The binder covers a patch of beta strands and neighbouring loops on a DUF5666 domain-containing protein from a Vulcanimicrobiota bacterium. This surface mixes hydrophobic side chains with small polar ones and a few charges.

Target sequence: MFSSIVRPSLGALFLAATLAPGLASASTVSASLVPDGTYVVQVEAVKDAQHALVLLPNGMETPLTATGSASFAKVKPHQQLRVSIIAGKTPVLAVTRR

Starting design, a helical minibinder of 65 residues: SEIFNQAFSDLIKLGEEAGMSKDQIGDLWNEILEDYYEEDFEKMSYEEIIAMLRKRIAKYLAANQ

In silico complex, binder last:
Amino acid sequence: MFSSIVRPSLGALFLAATLAPGLASASTVSASLVPDGTYVVQVEAVKDAQHALVLLPNGMETPLTATGSASFAKVKPHQQLRVSIIAGKTPVLAVTRR
Amino acid sequence: SEIFNQAFSDLIKLGEEAGMSKDQIGDLWNEILEDYYEEDFEKMSYEEIIAMLRKRIAKYLAANQ
């Protein structure tokens, strides 16, 4: 009975984690809200060859979808990419050198 | 380069003016970059780039109705 008092307060933890100072956690924005254009982004995580989480120049993160011949298959976290974004997708990307 | 970035921005503007969807504009950009490397844009004048983009848009629309 008393063991059930462990509330799933993960909701509060999730909110605190997204707003907690001192964590390198950036706010997430829907890719559809990113204005179309070309960006230099930093890769935060690669989910698969078509999906990656990237850090935009304004410090926000967005889940980006690769289309056409673009692929994240050879992309690693912490790399910088030049991407062309249109409608939340990137038909062209290239790894840049710092 | 700035010229490369501007070319993509111009394709978006011209493509939308021509009634292309964003998916169609993305497809066309990918096709253009099969024929042009980033450095090729630096060898072209702005007017040459715009003329090429307009020609590619017209060709794309004729083929895809």

On the target, the strands supply Gly37, Thr38, Arg82, Ser84, Ile85 and Val92, and the loops supply Asp36, Ser69, Ile86, Ala87, Lys89 and Pro91. Each trial makes replacements in the template, the best binder so far, and is compared with it. All structures and effects on binding are a prediction model's presumably sensible estimates, and none is a measurement.

## Trial 1: Position 25

What does Ile25 to Ser do in the binder's second helix? The modelled interface deteriorates. Ile25 packs against the target's Ile86, whereas the variant has no reliable placement on the target. Serine is short and polar, so it probably leaves that hydrophobic neighbour poorly covered. The starting design remains the template.

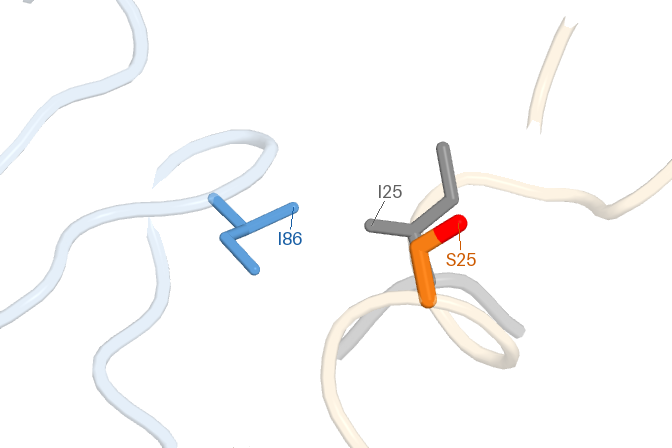
Ile25 to Ser beside the target's Ile86, with the old side chain gray, the new one orange and target residues blue. Throughout, dashed lines are the polar contacts of just the one model drawn; some don't hold up in repeat predictions, and the text doesn't count them.

## Trial 2: Position 22

How does Lys22 to Asn fare in the same helix? It underperforms in silico and is dropped. The lysine lies against the target's Asp36, Ile86 and Ala87 and forms a salt bridge with Asp36. Asparagine has neither its reach nor its charge, which may be why the model cannot settle on a binding position.

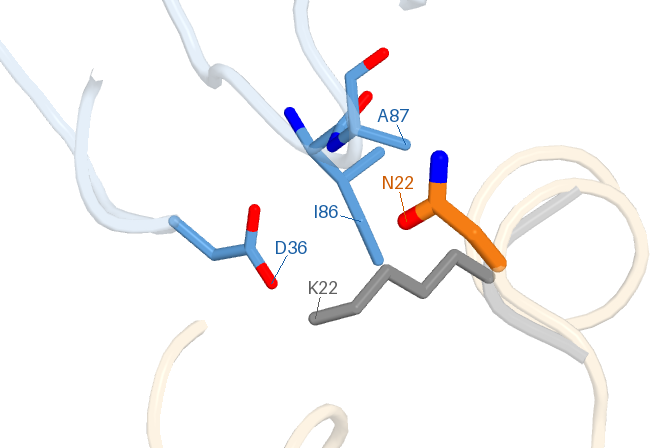
Lys22 to Asn, laid onto the template's pose, with the target's Asp36, Ile86 and Ala87.

## Trial 3: Position 4

What follows from Phe4 to Ile in the first helix? The result is a predicted loss, and the template stays. Phe4 only grazes the target's Arg82 and Ser84, yet the variant's docking is uncertain. Such light contacts explain little, although the ring might support the binder's own helix packing.

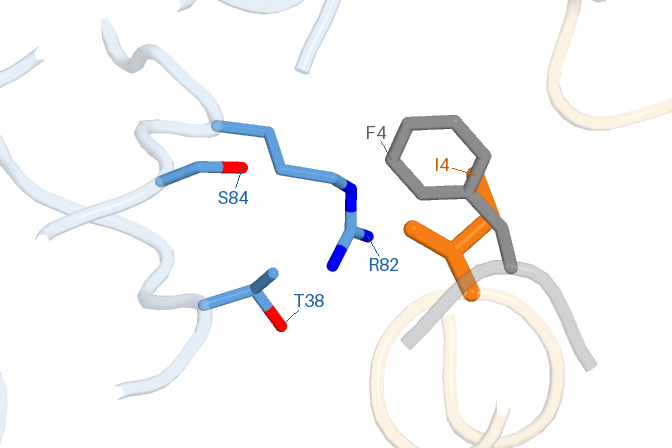
Phe4 to Ile near the target's Thr38, Arg82 and Ser84.

## Trial 4: Position 30

What comes of Asn30 to Ala in the second helix? The modelled interface improves greatly, and this variant becomes the template. Asn30 makes hydrogen bonds to the target's Ser69 and the backbone of Pro91; alanine gives these up and simply rests on Pro91. A small, helix-favoring side chain plausibly fits this spot more comfortably. A hydrogen bond is not automatically worth keeping, since polar groups must shed water to form it.

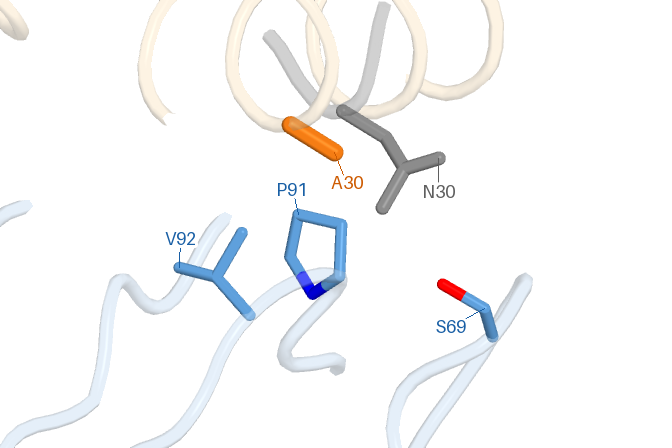
Asn30 to Ala with the target's Ser69, Pro91 and Val92.

## Trial 5: Positions 8 and 38

How do Phe8 to Ser and Glu38 to Gln work together? They bring a large predicted loss and are discarded. In the template, Phe8 spreads from the first helix over the target's Gly37, Thr38, Ser84, Ile85 and Ile86, while Glu38 in the third helix forms a salt bridge with the target's Arg82. The variant lacks both ring and charge and has no dependable pose, so this trial cannot divide the blame.

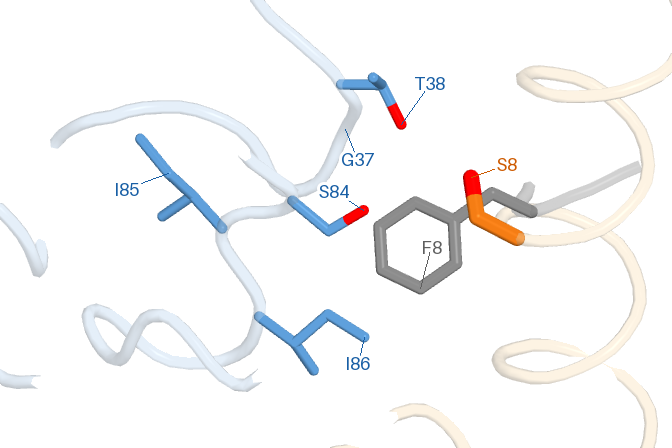
Phe8 to Ser with the target's Gly37, Thr38, Ser84, Ile85 and Ile86.

## Trial 6: Position 8

What does Phe8 to Ser do alone? The modelled interface deteriorates sharply, so the template is unchanged. Even with the binder's Glu38 present, no convincing complex emerges. The target's Gly37 has no side chain, leaving room for a broad ring to lie there and reach Ile86. Serine presumably cannot fill that space.

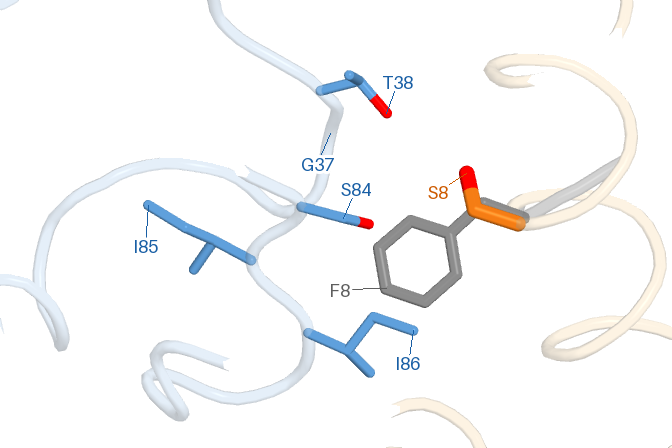
The single replacement Phe8 to Ser, facing the target's Gly37, Thr38, Ser84, Ile85 and Ile86.

## Trial 7: Positions 8 and 33

What about Phe8 to Leu with Leu33 to Ile? This pair underperforms badly in silico and is set aside. Leu8 keeps contact with the target's Gly37 and Ile86 but loses Thr38, Ser84 and Ile85. Ile33, in the second helix, packs on the target's Val92 as leucine does. Elsewhere, the binder's Asn5 gains a hydrogen bond to the backbone of the target's Thr38, and its Ile25 loses contact with Ile86. The reduced coverage at position 8 is a likely cause, though neither replacement is isolated.

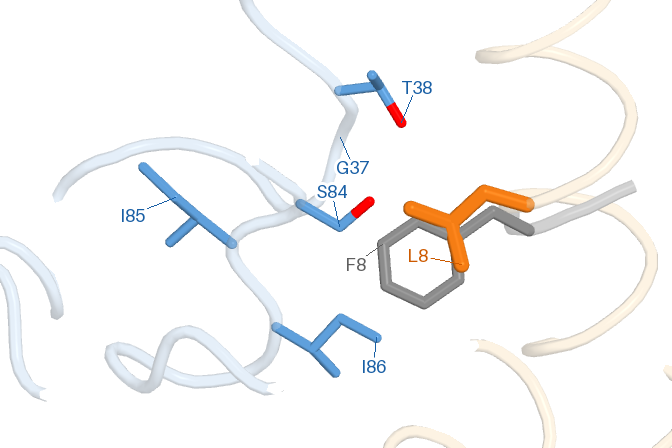
Phe8 to Leu against the target's Gly37, Thr38, Ser84, Ile85 and Ile86.

## Trial 8: Positions 29 and 33

Where do Trp29 to Tyr and Leu33 to Arg lead? The predicted loss is large, and neither is kept. Both original residues pack from the second helix onto the target's Val92, and Trp29 also hydrogen-bonds to its Ser84. The variant cannot be placed with confidence. Tyrosine changes the ring size and moves the hydrogen-bond donor, while arginine brings charge to a hydrophobic contact; either could be responsible.

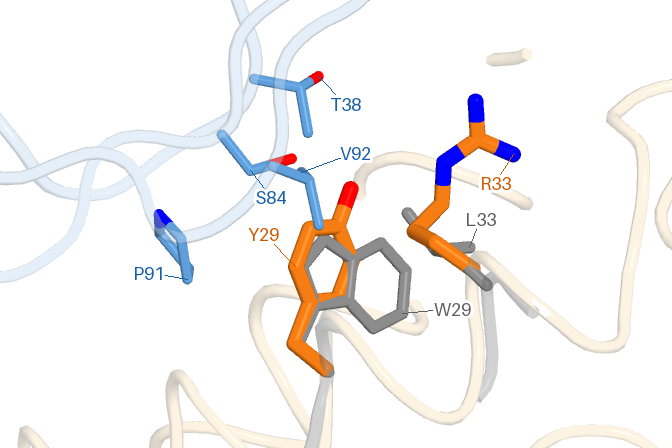
Trp29 to Tyr and Leu33 to Arg, laid onto the template's pose, with the target's Thr38, Ser84, Pro91 and Val92.

## Trial 9: Positions 8 and 30

What happens with Phe8 to Asn and Ala30 to Trp? The modelled interface deteriorates severely, and the template stands. One replacement removes the ring over the target's Gly37 and Ile86, and the other puts great bulk where alanine meets its Pro91. No trustworthy pose remains. A gap, crowding or both could account for this.

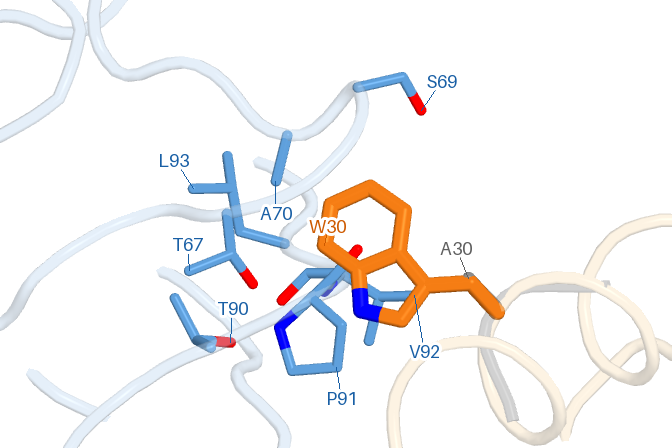
Ala30 to Trp, laid onto the template's pose, among target residues including Ser69, Pro91 and Val92.

## Trial 10: Positions 33 and 38

How does the binder respond to Leu33 to Arg with Glu38 to Leu? It underperforms by a wide margin in silico, and both are dropped. The template's leucine contact with the target's Val92 and its salt bridge to Arg82 give way to an unresolved docking. Adding a positive charge and removing a negative one may suit the neighbourhood of Arg82 poorly, but the separate effects are unknown.

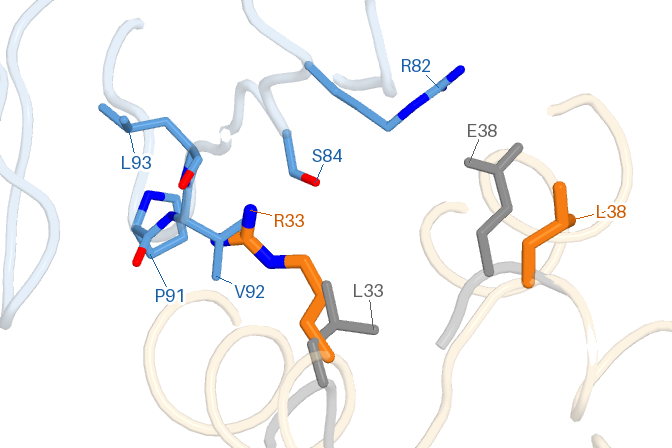
Leu33 to Arg and Glu38 to Leu, laid onto the template's pose, near target residues including Arg82 and Val92.

## Trial 11: Positions 33 and 37

What is the effect of Leu33 to Ala with Tyr37 to Asp? There is a predicted gain, and both enter the template. Ala33 still packs on the target's Val92, while position 37, in a binder loop, has no lasting target contact before or after. Other contacts appear: the binder's Phe4 packs on the target's Arg82, Asn5 packs on Thr38, and Glu34 hydrogen-bonds to Ser69. The helices may be settling a little differently, but neither replacement can take the credit alone.

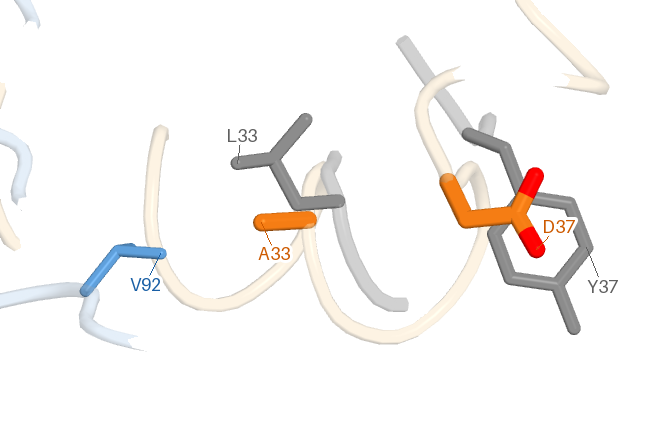
Leu33 to Ala and Tyr37 to Asp, with the target's Val92.

## Trial 12: Position 4

What does Phe4 to Arg bring? The modelled interface deteriorates markedly, leaving the template as it is. Phe4 now packs on the target's Thr38 and Arg82, but with arginine the binder finds no assured position. Repulsion from Arg82 may contribute, although the loss with uncharged isoleucine suggests that the ring itself matters.

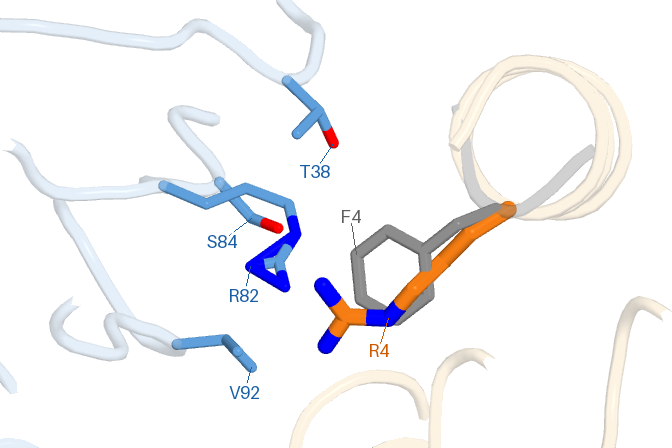
Phe4 to Arg, laid onto the template's pose, with the target's Thr38, Arg82, Ser84 and Val92.

## Trial 13: Position 38

How does Glu38 to Asp compare? It outperforms the template in silico and takes its place. Aspartate keeps the salt bridge to the target's Arg82 without glutamate's additional packing there. A shorter, less flexible side chain may hold the charge in place at lower cost. The predicted gain comes even though the binder's Glu16 moves near the target's like-charged Asp36, as in the starting design.

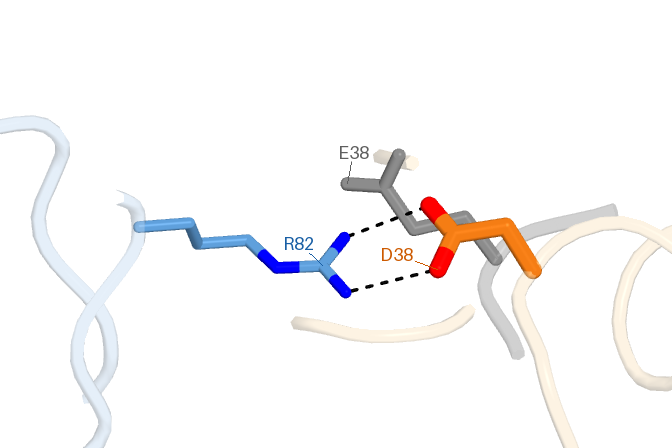
Glu38 to Asp beside the target's Arg82.

## Trial 14: Position 4

What results from Phe4 to Ser? A large predicted loss follows, and phenylalanine stays. The template's ring packs on the target's Arg82, while the serine variant yields no credible complex. With hydrophobic, charged and small polar substitutes all falling short, the flat aromatic surface appears to be the useful feature.

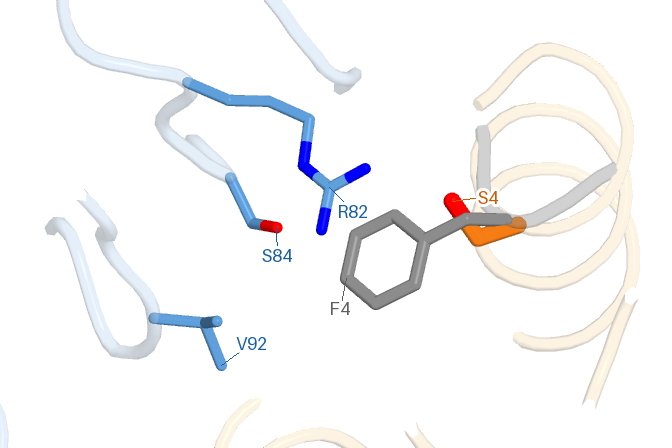
Phe4 to Ser, laid onto the template's pose, with the target's Arg82, Ser84 and Val92.

## Trial 15: Positions 22 and 38

How do Lys22 to Leu and Asp38 to Glu fare? Together they underperform heavily in silico and are not carried forward. The template has salt bridges from these positions to the target's Asp36 and Arg82; the variant's placement is unreliable. Because the design from trial 11 docks with Glu38 and otherwise differs only at position 22, leucine is the likelier culprit. Like asparagine, it lacks the length and charge to pair with Asp36.

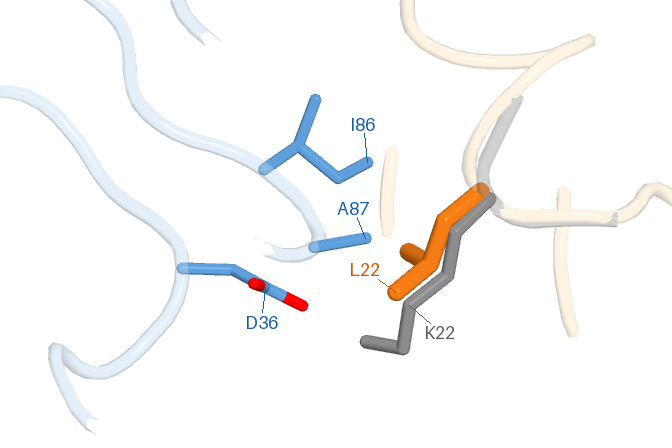
Lys22 to Leu, laid onto the template's pose, with the target's Asp36, Ile86 and Ala87.

## Trial 16: Position 5

What does Asn5 to Gln do in the first helix? The modelled interface is essentially unchanged, so the template keeps asparagine. Both amides pack on the target's Thr38, which suggests that this contact tolerates a little extra length.

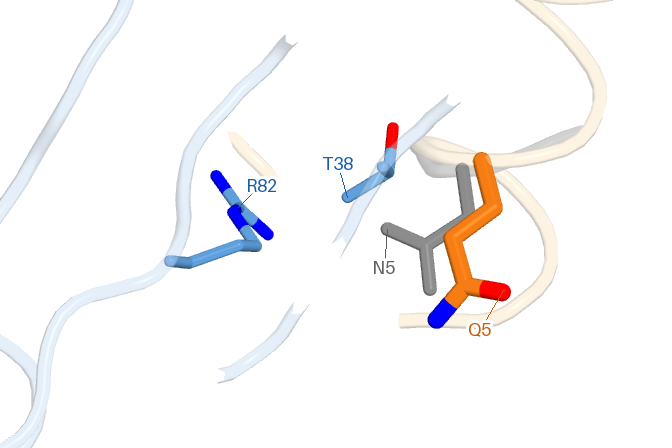
Asn5 to Gln near the target's Thr38 and Arg82.

## Trial 17: Position 1

What follows from Ser1 to Glu at the binder's amino terminus? The predicted loss is large, and serine is retained. Either residue merely brushes the target's Arg82, and glutamate forms no salt bridge with it. The contacts do not explain this result.

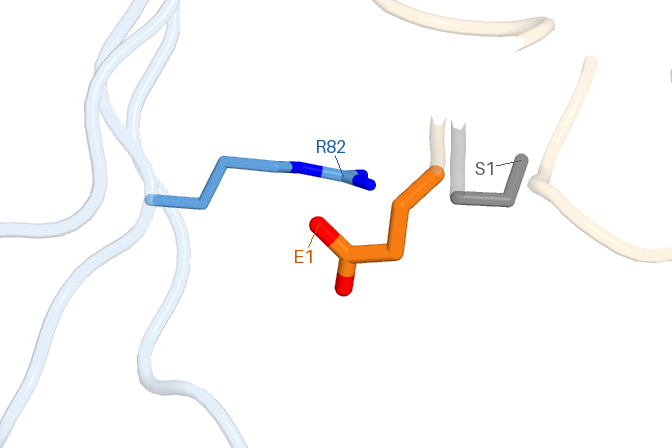
Ser1 to Glu near the target's Arg82.

## Trial 18: Position 34

What comes of Glu34 to Met in the second helix? It performs about equally in silico, and the template keeps glutamate. The hydrogen bond from Glu34 to the target's Ser69 gives way to a faint touch from methionine. That bond therefore seems to add little, or its loss is offset.

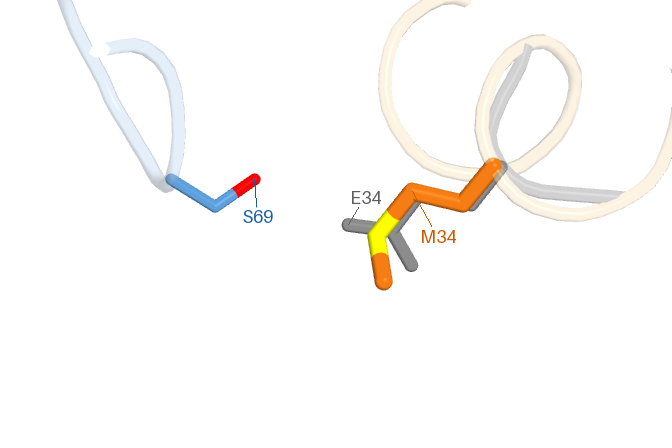
Glu34 to Met beside the target's Ser69.

## Trial 19: Position 30

How does Ala30 to Trp fare on its own? The modelled interface deteriorates steeply, and alanine stays. Ala30 only skims the target's Pro91 and Val92, yet tryptophan leaves the binder without a definite pose. Together with the predicted gain on shrinking asparagine to alanine, this suggests little spare room here.

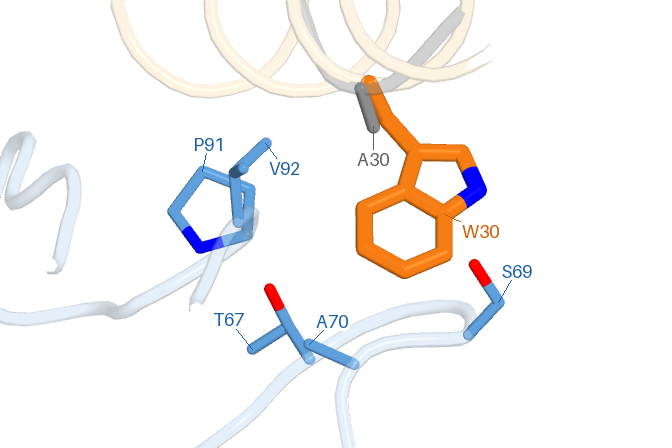
Ala30 to Trp, laid onto the template's pose, with the target's Thr67, Ser69, Ala70, Pro91 and Val92.

## What this target wants

The best design comes from trial 13 and carries Asn30 to Ala, Leu33 to Ala, Tyr37 to Asp and Glu38 to Asp. It far outperforms the starting design in silico, and its interface is predicted with confidence.

Final sequence: SEIFNQAFSDLIKLGEEAGMSKDQIGDLWAEIAEDYDDEDFEKMSYEEIIAMLRKRIAKYLAANQ

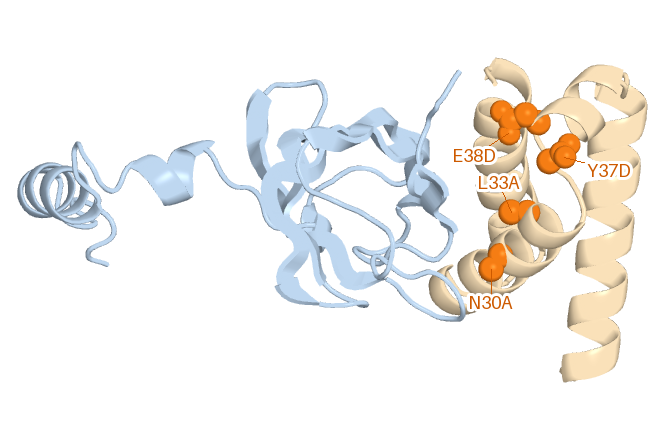
The final complex, with the target pale blue, the binder pale orange and side chains that differ from the start as orange spheres.

The predictions favor aromatic rings on the binder's first helix: Phe8 over the target's Gly37, Ser84, Ile85 and Ile86, and Phe4 against its Arg82. On the second helix, they favor hydrophobic Ile25 against the target's Ile86 and long, positive Lys22 reaching Asp36. The binder's Trp29 meets Ser84 and Val92 and is sensible to keep, though it is never replaced alone.

Near the target's Pro91 and Val92, the predictions favor small side chains, clearly at binder position 30 and more tentatively at 33, where alanine arrives together with Asp37. Binder position 38 does best with a short acid paired with the target's Arg82, while positions 5 and 34 allow some latitude.

The predictions argue against removing either phenylalanine ring, shortening or neutralizing Lys22, making position 25 small and polar, or adding bulk at 30. They also disfavor glutamate at position 1, for unclear reasons, and both combinations containing arginine at 33.